Antibody mutations against a tail assembly chaperone

The target is a tail assembly chaperone from metagenomes, possibly a single domain of it: MRKIKIEKWKSKVPKYDEGKIVGTEDKDEDLLIAFNVLIANKKPEEMPRGLDKFRTFGRLSKAFEKADETGFLELEEADYKFLKDSIEKDVPASWGMNANIMKAMEEFLDAKAEE

The starting antibody Fv, numbered sequentially along each chain, is: VH: QVQLVQSGAEVKKPGSSVKVSCKASGGSIIDSKISWVRQAPGQGLEWMGWIVPILDSTNYAQKFQGRVIITADESSNTAYMELNSLKSEDTAVYYCAKQDLKDKDGFPYFSDETPEIWGQGTMVTVSS VL: DIVLTQTPLSLPVSLGDQASISCRSSQSAEDGFGNTYLHWYLQKPGQSPKLLIYKVSNRDSGVPDRFSGSGSGTDFTLKISRVEAEDLGVYFCSQLGKKARSTFGAGTKLELK

None of these antibodies has been made or tested, so every structure and binding effect is a prediction.

Q: The starting design, the first parent, has no reliable pose on the target. What follows from heavy F107S and F110D in CDR-H3, with light A100F in CDR-L3?

A: The mutant is expected to be a weaker binder and is dropped. It also lacks a reliable pose, so contacts cannot explain the decline.

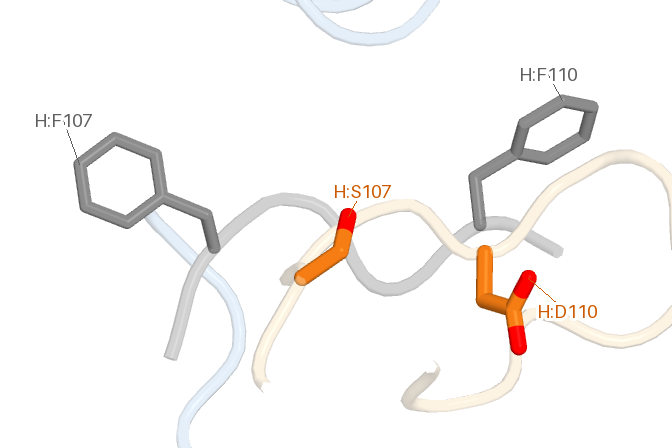
Heavy F107S and F110D have no target residue near enough to draw; close-ups show old side chains in gray, new ones in orange and target residues in blue. The close-ups each come from a single predicted structure, whose polar contacts are dashed; only those that persist from model to model count as bonds in the text.

Q: What about heavy D105Y and Y109G with light R101E, three CDR3 positions without established contacts?

A: These mutations are predicted to impair binding. No convincing interface forms, and the parent stays.

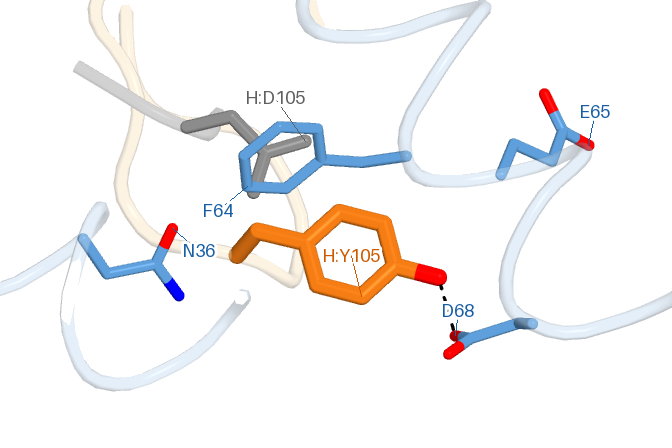
Heavy D105Y is shown with target N36, F64, E65 and D68.

Q: How do heavy L55E in CDR-H2 and light F33V and G34Q in CDR-L1 affect the same unplaced parent?

A: They are expected to hurt and are discarded. Two large hydrophobic side chains are lost, but the pose is too uncertain to show whether that matters.

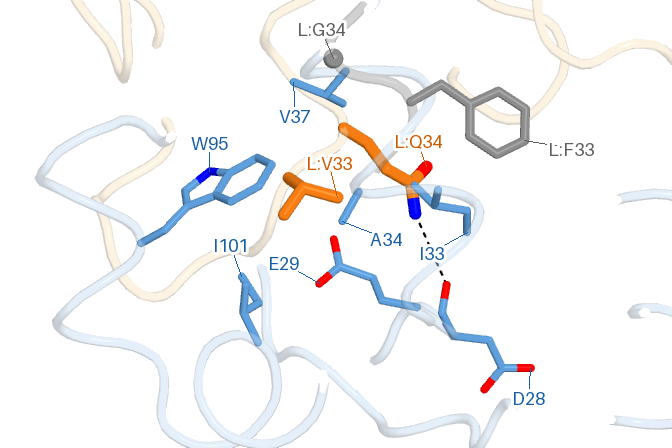
Light F33V and G34Q are shown with target D28, E29, I33, A34, V37, W95 and I101.

Q: Heavy L55V and L101F reshape two hydrophobic residues, neither with known contacts. What happens?

A: This mutant is predicted to bind more weakly, again without a pose that could explain why. The parent remains.

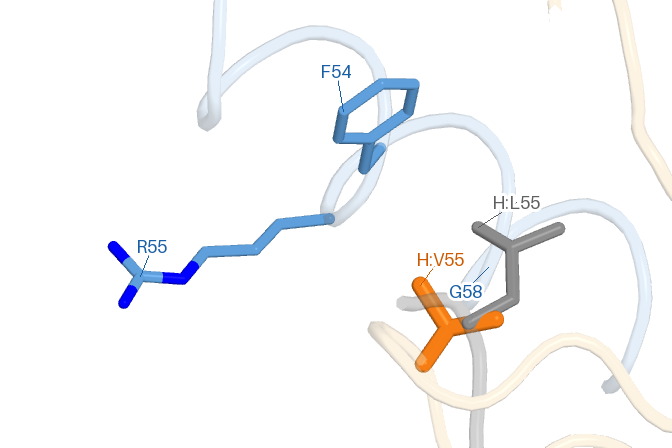
Heavy L55V is shown with target F54, R55 and G58.

Q: What do heavy S57N in CDR-H2 and heavy F107M and F110Y in CDR-H3 do to this undocked parent?

A: They are predicted to improve binding, and the mutant becomes the parent. A credible pose appears: heavy N57 hydrogen-bonds to the backbone of target M97, heavy Y110 rests against target W95, and heavy M107 lies against target A34, V37, W95 and I101. Flexible methionine may fit this hydrophobic patch better than a rigid ring, though no mutation is tested alone.

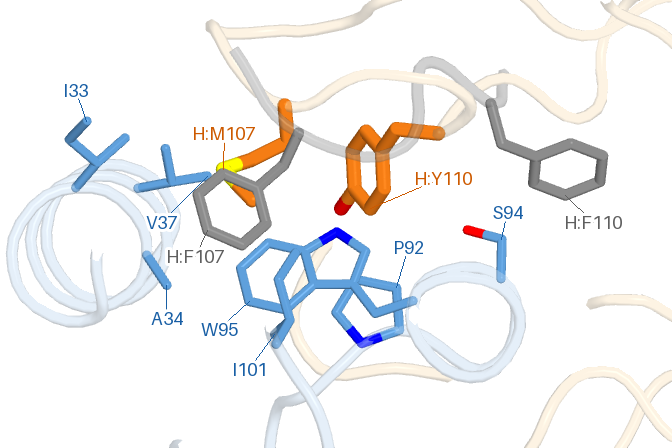
Heavy F107M and F110Y are shown with target I33, A34, V37, P92, S94, W95 and I101.

Q: Heavy K33 in CDR-H1 contacts target M97, and light G32 forms a backbone hydrogen bond with target D90. How do heavy K33L and light G32S fare?

A: The pair is predicted to be very damaging and is rejected. The pose becomes unreliable. Glycine may allow a loop shape that serine disfavors, but leucine could also be responsible.

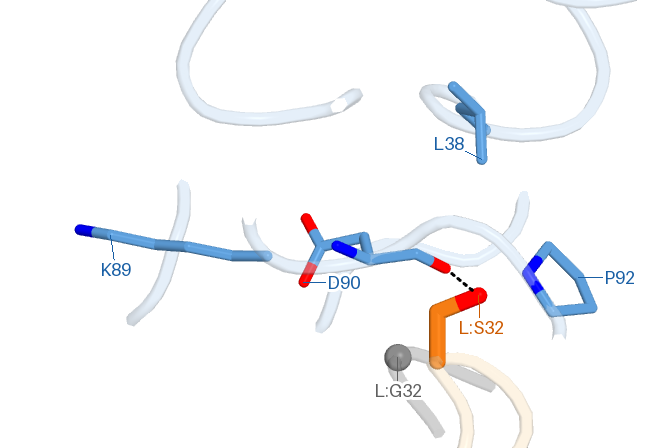
Light G32S is shown with target L38, K89, D90 and P92.

Q: Heavy L55 touches target M97 and N98, light E30 grazes target K43, and light F33 lies against target V37, L38, N41, P92 and W95. What comes of heavy L55G with light E30D and F33Y?

A: A much weaker binder is expected, so the parent stays. Docking is no longer dependable. Glycine removes leucine's packing surface, and tyrosine brings a hydroxyl to a largely nonpolar patch; either could be costly.

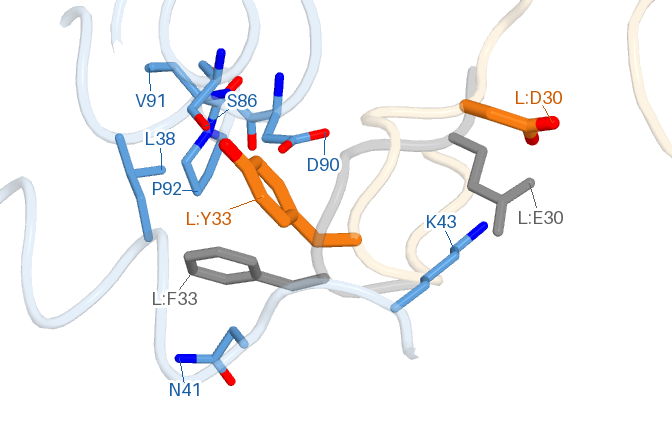
Light F33Y and E30D, overlaid on the parent's pose, are shown with target L38, N41, K43, S86, D90, V91 and P92.

Q: Heavy Y109 hydrogen-bonds to the backbone of target K12 and touches target P14, while light G32 bonds to target D90. What is the effect of heavy Y109H with light G32A?

A: The mutant is predicted to bind far more weakly and is set aside, with no trustworthy pose. Histidine may lack tyrosine's reach. Both replacements of light G32 accompany large losses, which suggests a need for glycine without proving it.

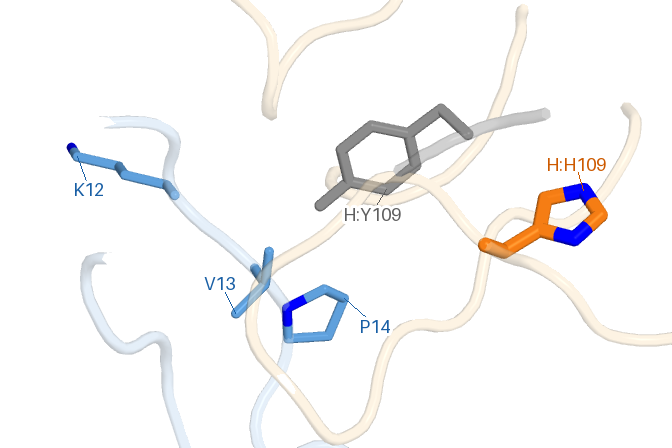
Heavy Y109H, overlaid on the parent's pose, is shown with target K12, V13 and P14.

Q: Heavy K33 meets target M97, and heavy Y110 meets target W95. What happens with heavy K33F and Y110F?

A: They are expected to help greatly, and both are carried forward. Each phenylalanine contacts target M97, and heavy F110 also touches target S94. Aromatic rings suit methionine's sulfur-bearing side chain, and removing lysine may avoid burying a charge, though the two effects cannot be separated. Elsewhere, heavy I54 gains contact with target T24 and heavy D103 with target V13, while heavy M107 trades target V37 for E29.

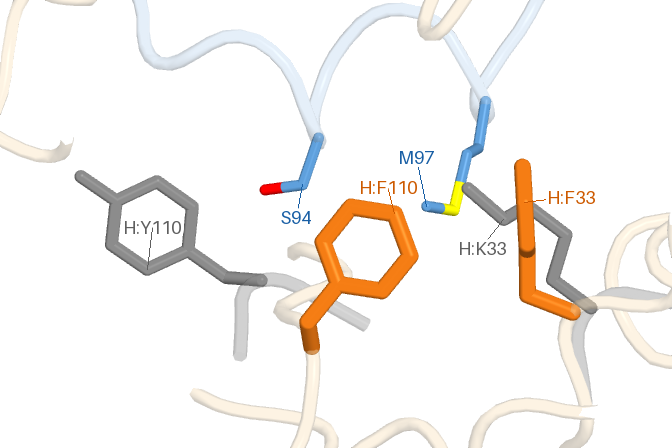
Heavy Y110F and K33F are shown with target S94 and M97.

Q: Heavy F110 sits against target S94 and M97, and light L96 in CDR-L3 just brushes target A93. How does heavy F110V with light L96G compare?

A: Binding is predicted to be severely impaired, and the parent is kept. The pose loses its definition. Valine is probably too short to replace the ring, although glycine might also loosen CDR-L3.

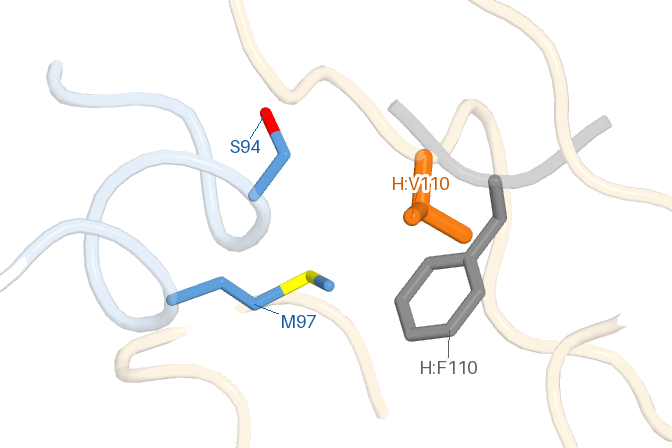
Heavy F110V is shown with target S94 and M97.

Q: Besides heavy F110 on target S94 and M97, light F33 covers target V37, L38, N41 and P92, and light A100 skims target A93 and M97. What about heavy F110Y with light F33L and A100G?

A: This combination is expected to hurt badly and is dropped. No firm pose remains. An earlier parent docked with heavy Y110, so the smaller light-chain residues may be the cause, though tyrosine could fit less well now that heavy F33 is present.

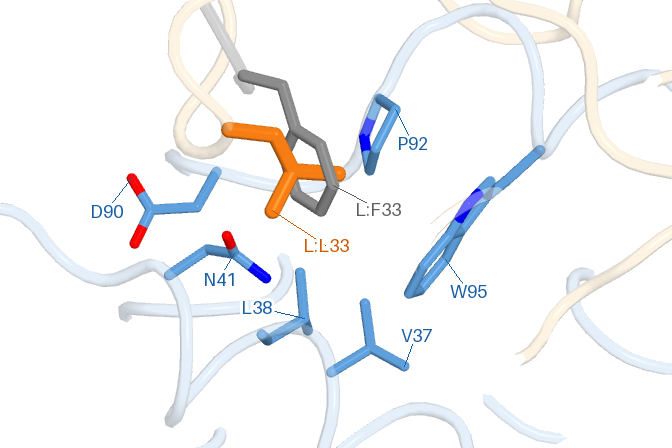
Light F33L is shown with target V37, L38, N41, D90, P92 and W95.

Q: Heavy N57 hydrogen-bonds to the backbone of target M97, and heavy L101 touches that same residue. What do heavy N57S and L101V bring?

A: The change is predicted to be advantageous, making this mutant the parent. Serine keeps the hydrogen bond and valine keeps the packing. Smaller side chains may fit more comfortably around target M97, but the unchanged contacts do not explain the gain.

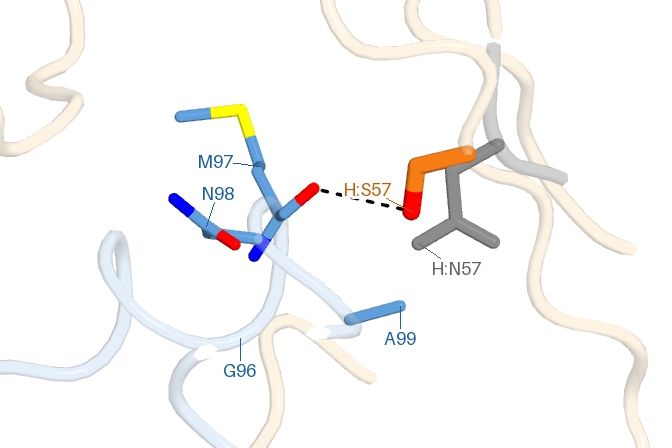
Heavy N57S is shown with target G96, M97, N98 and A99.

Q: Heavy W50 contacts target G96 and M97, and heavy Y109 now packs against and hydrogen-bonds to target W95. Light D31 touches target P92 and bonds to the backbone of target A93. How do heavy W50Y and Y109F with light D31E fare?

A: The mutant is expected to be a far weaker binder and is not kept. Its placement is uncertain. Each conservative swap has a plausible cost: a smaller ring, a missing hydroxyl, or a carboxylate pushed past its partner.

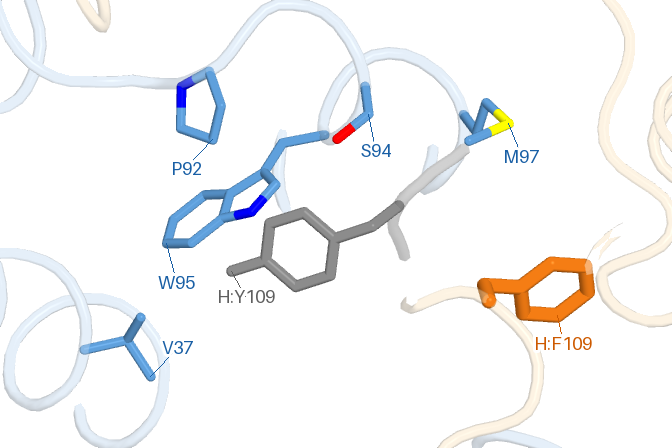
Heavy Y109F, overlaid on the parent's pose, is shown with target V37, P92, S94, W95 and M97.

Q: Heavy S57 and light D31 hydrogen-bond to the backbone at target M97 and A93, respectively. What follows from heavy S57F with light D31E?

A: Much weaker binding is predicted, and the parent stands. The pose is again unreliable. Phenylalanine cannot supply serine's hydrogen bond, but light D31E also appears in the previous mutant and could account for both losses.

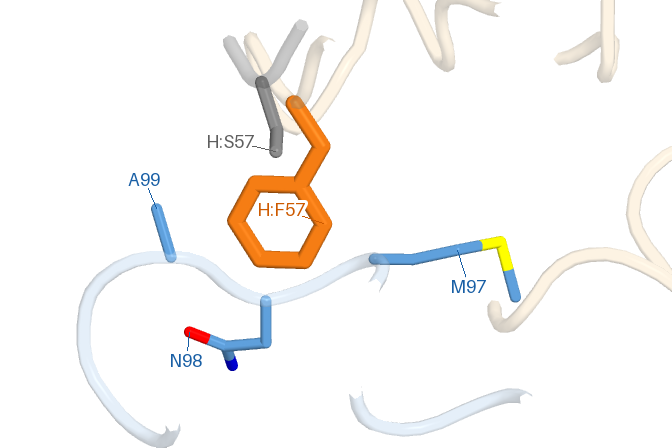
Heavy S57F, overlaid on the parent's pose, is shown with target M97, N98 and A99.

The best design is the mutant made with heavy N57S and L101V: VH: QVQLVQSGAEVKKPGSSVKVSCKASGGSIIDSFISWVRQAPGQGLEWMGWIVPILDSTNYAQKFQGRVIITADESSNTAYMELNSLKSEDTAVYYCAKQDVKDKDGMPYFSDETPEIWGQGTMVTVSS VL: DIVLTQTPLSLPVSLGDQASISCRSSQSAEDGFGNTYLHWYLQKPGQSPKLLIYKVSNRDSGVPDRFSGSGSGTDFTLKISRVEAEDLGVYFCSQLGKKARSTFGAGTKLELK

With heavy positions 57 and 110 back at their original residues, it differs from the start only by heavy K33F, L101V and F107M. It docks with confidence and is predicted to bind far more tightly.

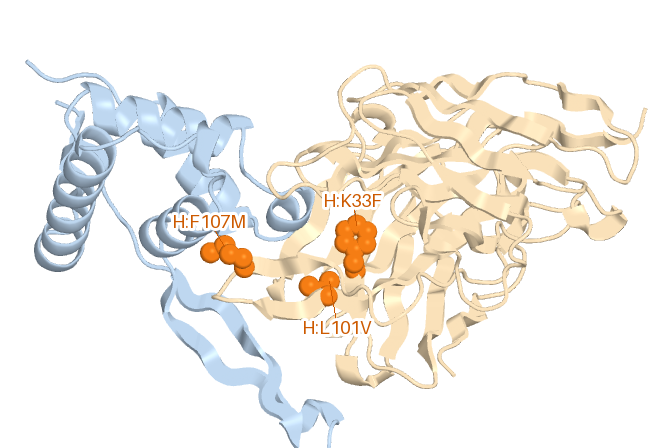
The final complex shows the target in pale blue, the antibody in pale orange and side chains that differ from the start as orange spheres.

The predictions favor a binder that surrounds target M97 with aromatic and aliphatic side chains, here heavy F33, W50, V52, L55, V101 and F110. They favor a flexible hydrophobic residue at heavy 107, against target I33, A34, W95 and I101, and a ring at light 33, against target N41 and P92. Hydrogen bonds come from tyrosine at heavy 109 to target W95, and from short polar residues at heavy 57 and light 31 to the target backbone. At the edges, heavy I54 packs against the target's strands and light K99 forms a salt bridge with target E106.

The models disfavor mutants that shrink the contacting aromatics, replace light G32, lengthen light D31 or put a bulky ring at heavy 57. Because every mutant combines mutations, these warnings remain inferences for any single position.